# Nanobody designs against a SoxZ domain-containing protein

The target was a sulphur oxidation protein SoxZ domain-containing protein from unclassified Nitrospirota.

Target sequence, possibly a single domain: MAQVTAPTIILKSGYKKGNNVEVRVKVKYNSTTGLKFVDGKFLPADKPADYISKVEIFYGKELVSQFDLTAATSPNPLFRFRLTLDRAEPIKAVVTNNGGQKAETAQAVSF

Starting nanobody, numbered sequentially along the chain: DVQLVESGGGLVQPGGSLRLSCAASESVIGLYFMAWYRQGPGEQRELVAVILSPKKKKYADSVKGRFTISRDNAKNMVYLLMSNLRPEDTAVYYCNRLLQSPWGQGTQVTVSS

Modelled complex:
Amino acid sequence: MAQVTAPTIILKSGYKKGNNVEVRVKVKYNSTTGLKFVDGKFLPADKPADYISKVEIFYGKELVSQFDLTAATSPNPLFRFRLTLDRAEPIKAVVTNNGGQKAETAQAVSF
Amino acid sequence: DVQLVESGGGLVQPGGSLRLSCAASESVIGLYFMAWYRQGPGEQRELVAVILSPKKKKYADSVKGRFTISRDNAKNMVYLLMSNLRPEDTAVYYCNRLLQSPWGQGTQVTVSS
């Protein structure tokens, strides 16, 4: 299994209270398909698929977005969502791989 | 809910070219390994091409050198450029995330000798 590391939250500066903004979350993860390519065919590899299976986004204590992913998830995925910034509470992203390993990061929101 | 819609099929002479398109209903193309499959008359569906990254693509031997898979994340599109088509390329072509279900309607390609 690749090692899960803290995601990167990208939030453009200059927002004001009540703004609806785009938030991006970048995850560095070297996903693998669990397949090998032999004689022009895809066959199961010895190692299983390795991928980010879930991303949870919290604003303060509230879960505001969740991405449930599959073995088809590409390496280093970039997640985009919109969020109304109406309070001075952190945005937290929690990433989980299909082996149950987790990492997280938080981004302060202030006005 | 993700929907993928295939288009661009048609009737073509041997040696001809077609470009198939796969449109997503959401901005999901860049999150997944994307693939093209085909199913010929009386045959099982087979994996034809996969795009793992902009620089890492794999092809079934039967189409290598003739087909090119590509992706445009800004337009939520995946393409299959088919050249030097042969009668054995006749099939319904499907786009999907690698090894996922369910399947769309596909797009028919007919190479008539």

All structures and binding effects described here were predicted by computation, not measured.

## Design 1: L31A

Replacing L31 in the binder's CDR1 with alanine was predicted to be damaging. Neither this design nor the starting sequence, which served as the baseline, had a reliable binding pose. Alanine removes most of leucine's hydrophobic surface, but the result could not be traced to a particular contact.

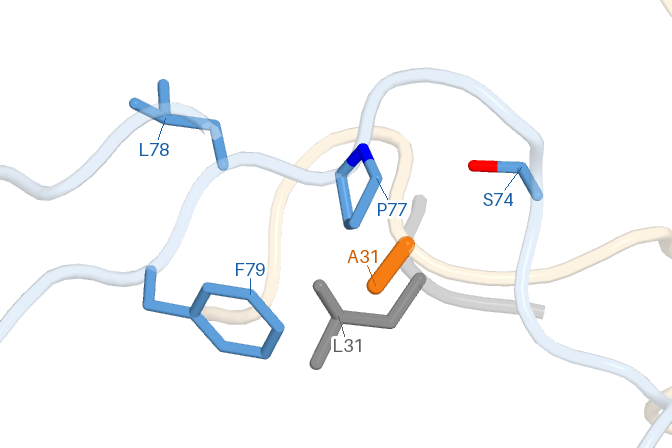
L31A beside target S74, P77 and F79, with the old side chain gray, the new one orange and target residues blue. Throughout, dashed lines are the polar contacts of just the one model drawn; a bond that most other predictions lack is treated as absent in the text.

## Design 2: Y32F

At the next CDR1 position, Y32F was predicted to be tolerated, with essentially no change. The pose remained uncertain and the baseline was kept. Phenylalanine is tyrosine without its hydroxyl, so that group appeared to contribute little.

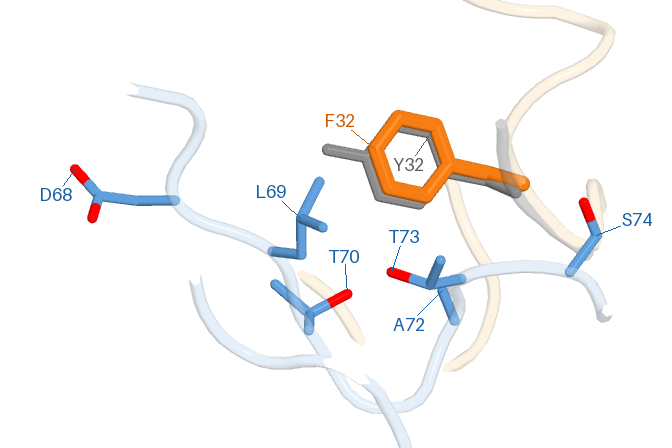
Y32F with target L69, A72 and T73.

## Design 3: Y32Q

Glutamine in place of the binder's Y32 was predicted to be damaging. No dependable pose emerged, but a flexible polar amide may have been a poor substitute for a flat aromatic ring.

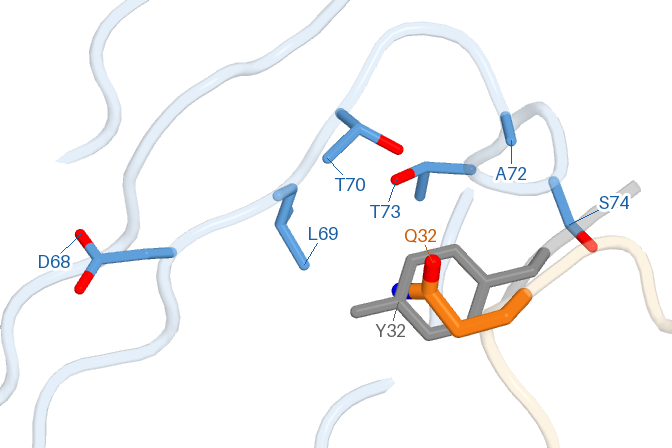
Y32Q near target L69, A72 and T73.

## Design 4: Y32G

The prediction for Y32G was damaging, again without a settled pose. Glycine removes the side chain and loosens the backbone, either of which could have disturbed CDR1.

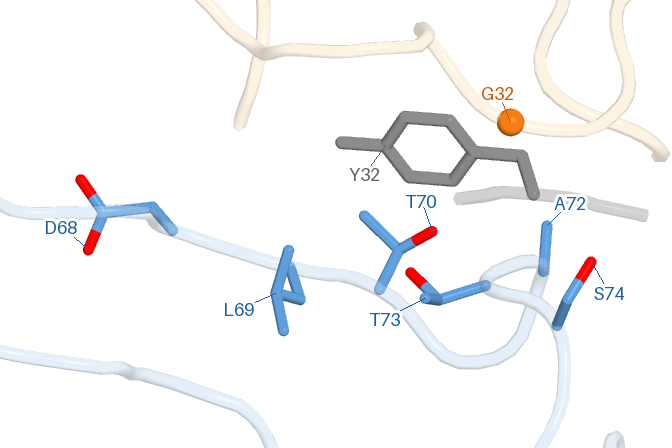
Y32G alongside target L69, A72 and T73.

## Design 5: Y32D

Y32D was predicted to be damaging. It exchanged the binder's ring for a short, charged group that is costly to bury, although the unresolved pose left that explanation untested.

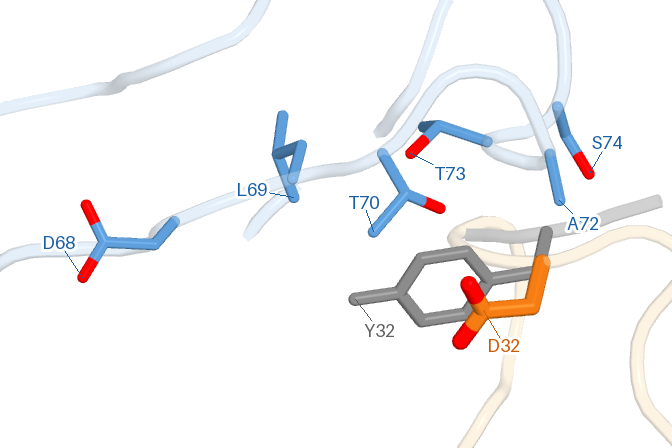
Y32D with target D68, L69 and T70.

## Design 6: Y32L

With leucine at binder position 32, the predicted effect was damaging and the pose still unclear. Leucine is nonpolar, so hydrophobicity alone seemed insufficient here.

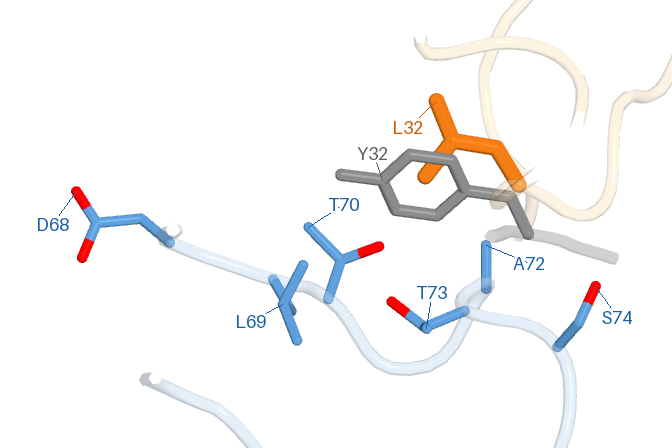
Y32L beside target L69, A72 and T73.

## Design 7: Y32I

Y32I was predicted to be damaging and gave no reliable pose. Of the replacements at this position, only phenylalanine had matched tyrosine, suggesting a preference for an aromatic ring.

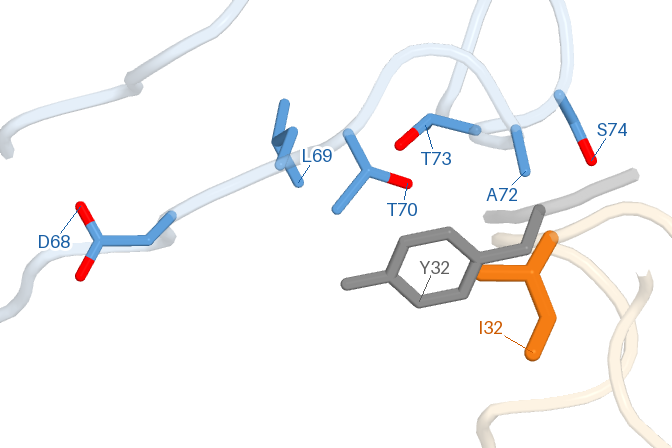
Y32I near target L69, A72 and T73.

## Design 8: L98Y

In the binder's CDR3, L98Y was predicted to be damaging. Tyrosine is longer and more rigid than leucine and may have fitted less well, but no trustworthy contacts were available to show this.

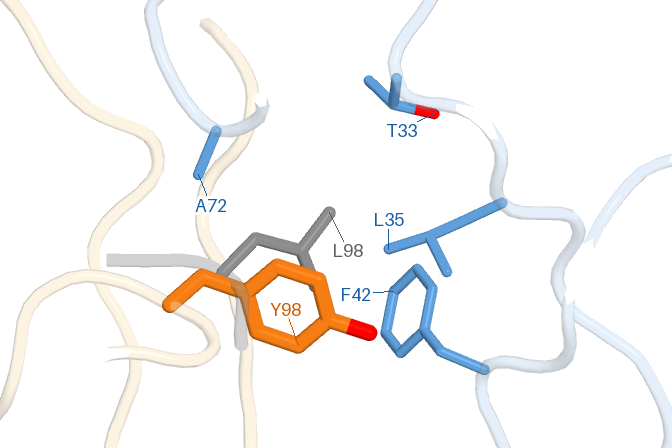
L98Y with target T33, L35 and F42.

## Design 9: L99F

The neighbouring CDR3 replacement, L99F, was predicted to be damaging. It preserved hydrophobicity while altering size and shape. With the pose undetermined, a poorer fit was only a possibility.

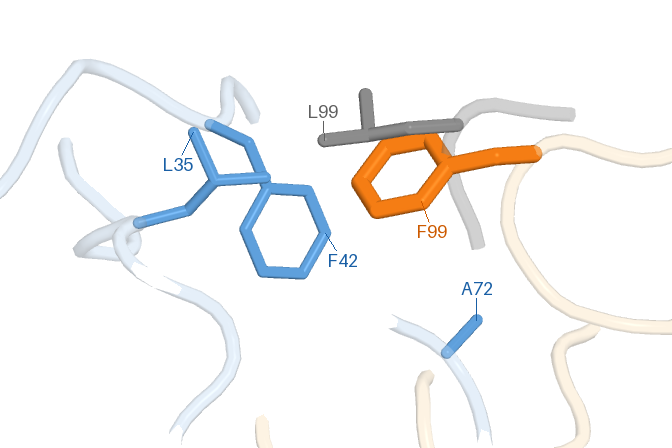
L99F beside target L35, F42 and A72.

## Design 10: L31H and V50I

Combining L31H in CDR1 with V50I in CDR2 was predicted to be damaging. The first introduced a polar ring and the second added one carbon. The pose stayed uncertain, and neither replacement could be blamed individually.

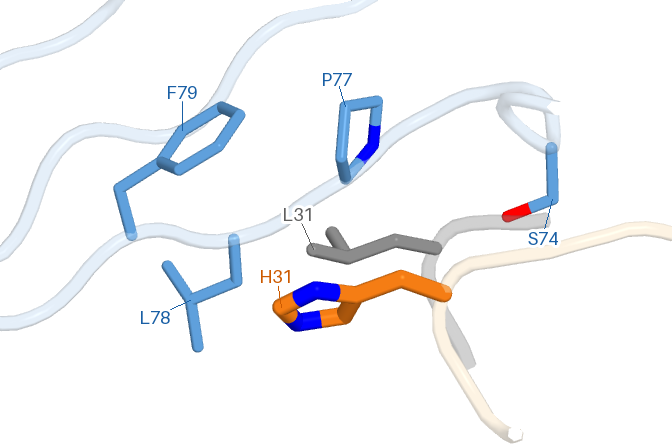
L31H with target S74, P77 and F79.

## Design 11: L52V

Shortening L52 in the binder's CDR2 to valine was predicted to be damaging. Reduced reach was a plausible cause, though neither version had a well-defined pose. The starting sequence remained the baseline.

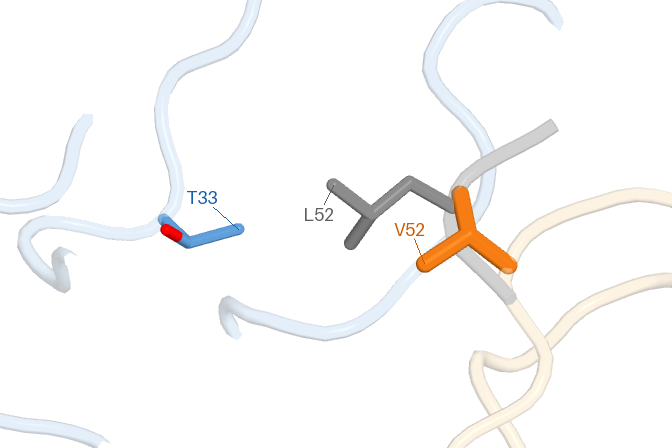
L52V with target T33.

## Design 12: Y32F and Y59V

Together, Y32F in CDR1 and Y59V in CDR2 were predicted to be advantageous, and this design became the baseline. A credible pose now appeared. The binder's F32 rested against target loop residues L69, A72 and T73, whose nonpolar carbons would suit a phenyl ring. Its V59 only grazed target F37, G40 and F42.

Because Y32F alone had been neutral, the gain seemed to require Y59V, either by itself or in cooperation with F32. Removing a bulky tyrosine may have let the binder settle against the target, but valine's faint contacts did not explain the result.

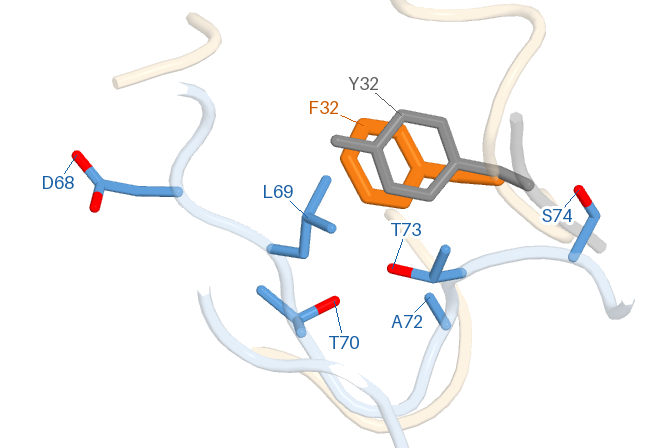
Y32F among target L69, A72, T73 and S74.

## Design 13: K58L

The CDR2 replacement K58L was predicted to be severely damaging. The binder's lysine had lain against target strand residues F37 and F42, whereas leucine left no reliable pose. Lysine can lay its long hydrocarbon stem across aromatic rings while keeping its charge solvated, an arrangement that the shorter, branched leucine probably could not reproduce.

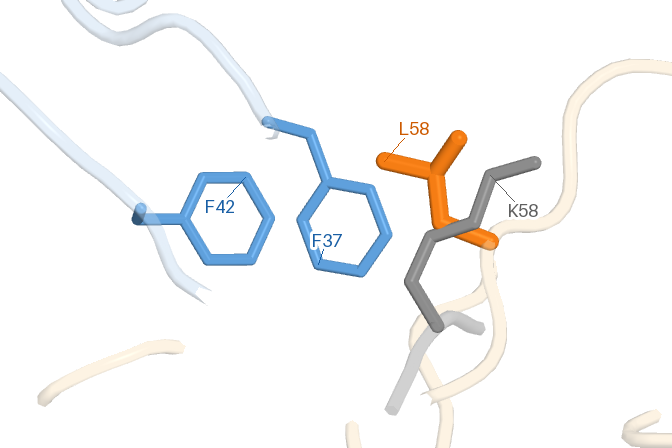
K58L beside target F37 and F42.

## Design 14: V50A and L99I

Pairing V50A in CDR2 with L99I in CDR3 was predicted to be highly damaging. In the baseline, binder V50 contacted target F42 and binder L99 contacted target L35. Shrinking one side chain and moving the branch point of the other may have spoiled this hydrophobic fit. The pose became uncertain, and the two effects could not be separated.

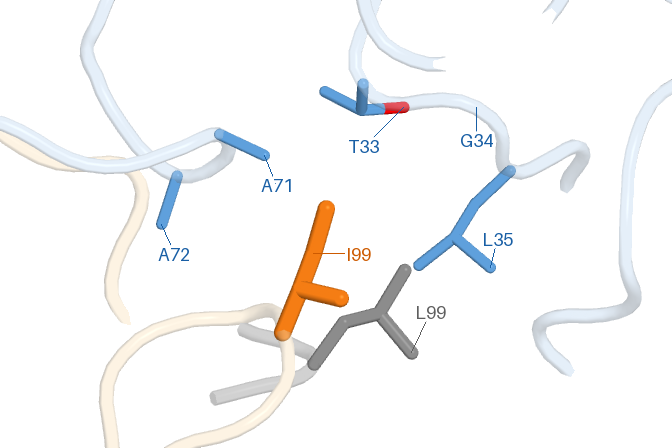
L99I with target T33, L35 and A72.

## Design 15: F33L

For F33L in CDR1, the predicted effect was damaging. The binder's phenylalanine had packed against target T33 and P75. Leucine kept the backbone hydrogen bond to target A72, but packed against A72 and S74 instead.

Elsewhere, the binder's F32 gained a backbone hydrogen bond to target S74, while its L47, L52 and A60 lost contact with target L35, S74 and F42, respectively. The ring thus appeared to help position the wider interface, and an extra hydrogen bond did not make up for its loss.

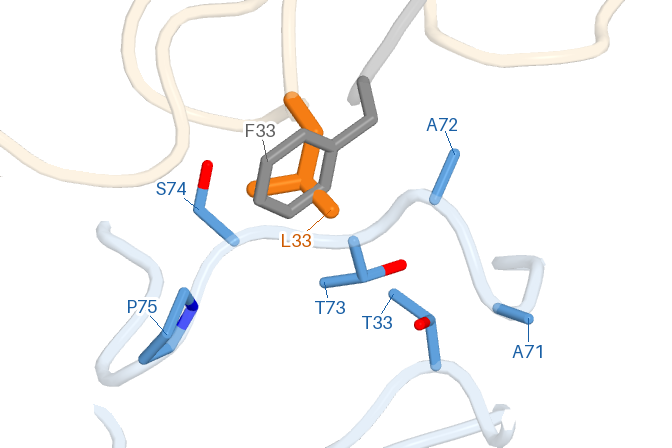
F33L among target T33, A72, S74 and P75.

## Design 16: L31Q

L31Q was predicted to be strongly damaging. The binder's L31 had formed a backbone hydrogen bond with target S74 and nestled against target P77 and F79. With glutamine, the pose was no longer dependable. Those nonpolar rings probably favored a substantial hydrophobic partner, consistent with the earlier results for alanine and the histidine-containing pair.

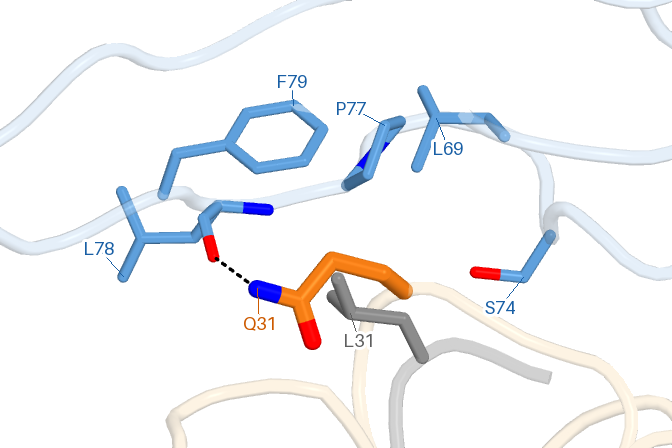
L31Q near target S74, P77 and F79.

## Design 17: Q100D

In CDR3, Q100D was predicted to be advantageous and was carried into the baseline. The binder's glutamine had packed against target T70, which the shorter aspartate only brushed. Binder framework residue L47 also lost its contact with target L35. These changes did not account for the improvement, though reduced crowding or the added negative charge might have contributed.

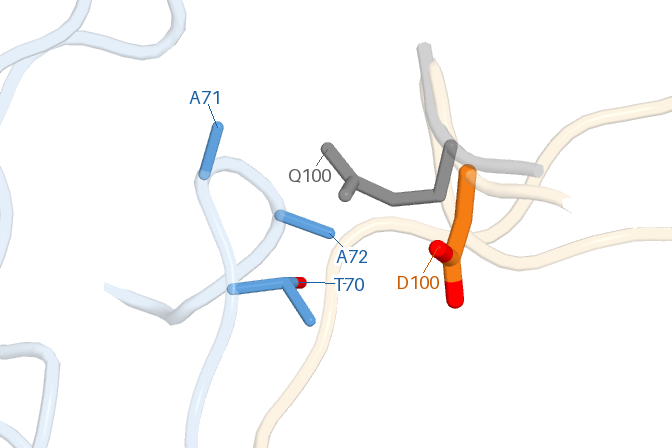
Q100D beside target T70, A71 and A72.

## Design 18: R97F

A severely damaging effect was predicted for R97F in CDR3. The binder's arginine had made only glancing contact with target T70 and A72, yet phenylalanine left no credible pose. Such light contacts could not explain so large a loss. Arginine may have supported the shape of CDR3, or the rigid ring may have been hard to accommodate.

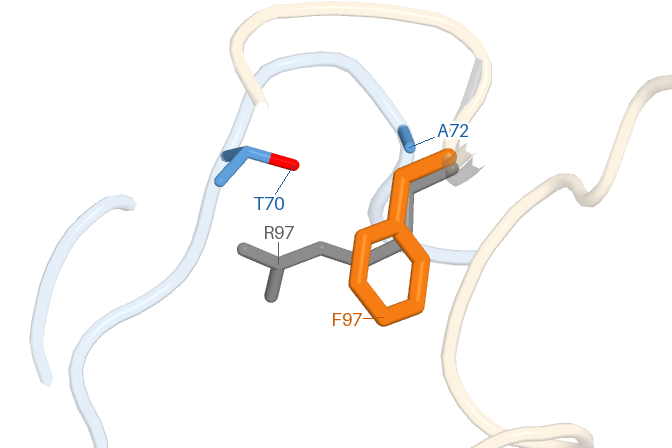
R97F laid onto the earlier design's pose, with target T70 and A72.

## Design 19: F33Y

The CDR1 replacement F33Y was predicted to be advantageous and was retained. Like phenylalanine, the binder's tyrosine packed against target T33 and P75 and made the backbone hydrogen bond to target A72. Binder A60 lost its contact with target F42. Keeping the ring preserved the packing that leucine had lost, but no new hydrogen bond appeared to explain the hydroxyl's benefit.

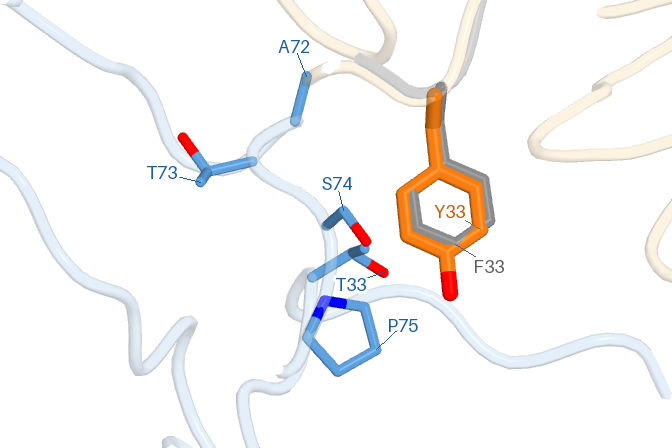
F33Y among target T33, A72 and P75.

## The resulting nanobody

Design 19 was the best overall, carrying Y32F, F33Y, Y59V and Q100D. It was predicted to be far better than the starting nanobody, and its interface was modelled with confidence.

Final sequence: DVQLVESGGGLVQPGGSLRLSCAASESVIGLFYMAWYRQGPGEQRELVAVILSPKKKKVADSVKGRFTISRDNAKNMVYLLMSNLRPEDTAVYYCNRLLDSPWGQGTQVTVSS

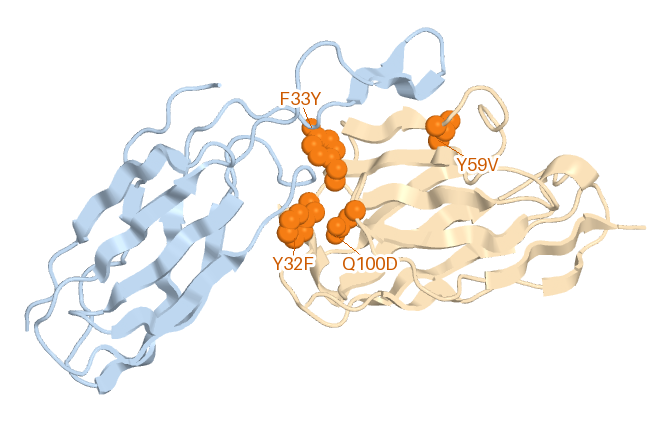
The final complex, with the target pale blue, the binder pale orange and side chains that differ from the start as orange spheres.

## What the target wants from a binder

The predictions favored a CDR1 that combined nonpolar packing with backbone hydrogen bonds to target A72 and S74. Binder position 31 suited leucine, against target F79. Position 32 needed an aromatic ring, modelled against target L69, A72 and T73. Position 33 did best with tyrosine, against target T33 and P75.

A second patch centred on target strand residues L35, F37 and F42. The binder's L47, V50 and long-stemmed K58 covered F42, with K58 also reaching F37, while its L98 and L99 met L35. In addition, binder L52 packed against target S74, and framework D61 formed a backbone hydrogen bond with target G40. Neither L47 nor D61 was varied.

Where contact was light, the predictions favored keeping binder R97, with aspartate at 100 and valine at 59, the latter tested only alongside F32. They disfavored small or polar side chains at 31, nonaromatic ones at 32 and 33, shortening L52, leucine at 58, and aromatic rings at 97, 98 or 99. Side-chain shape appeared to matter more than added hydrophobicity.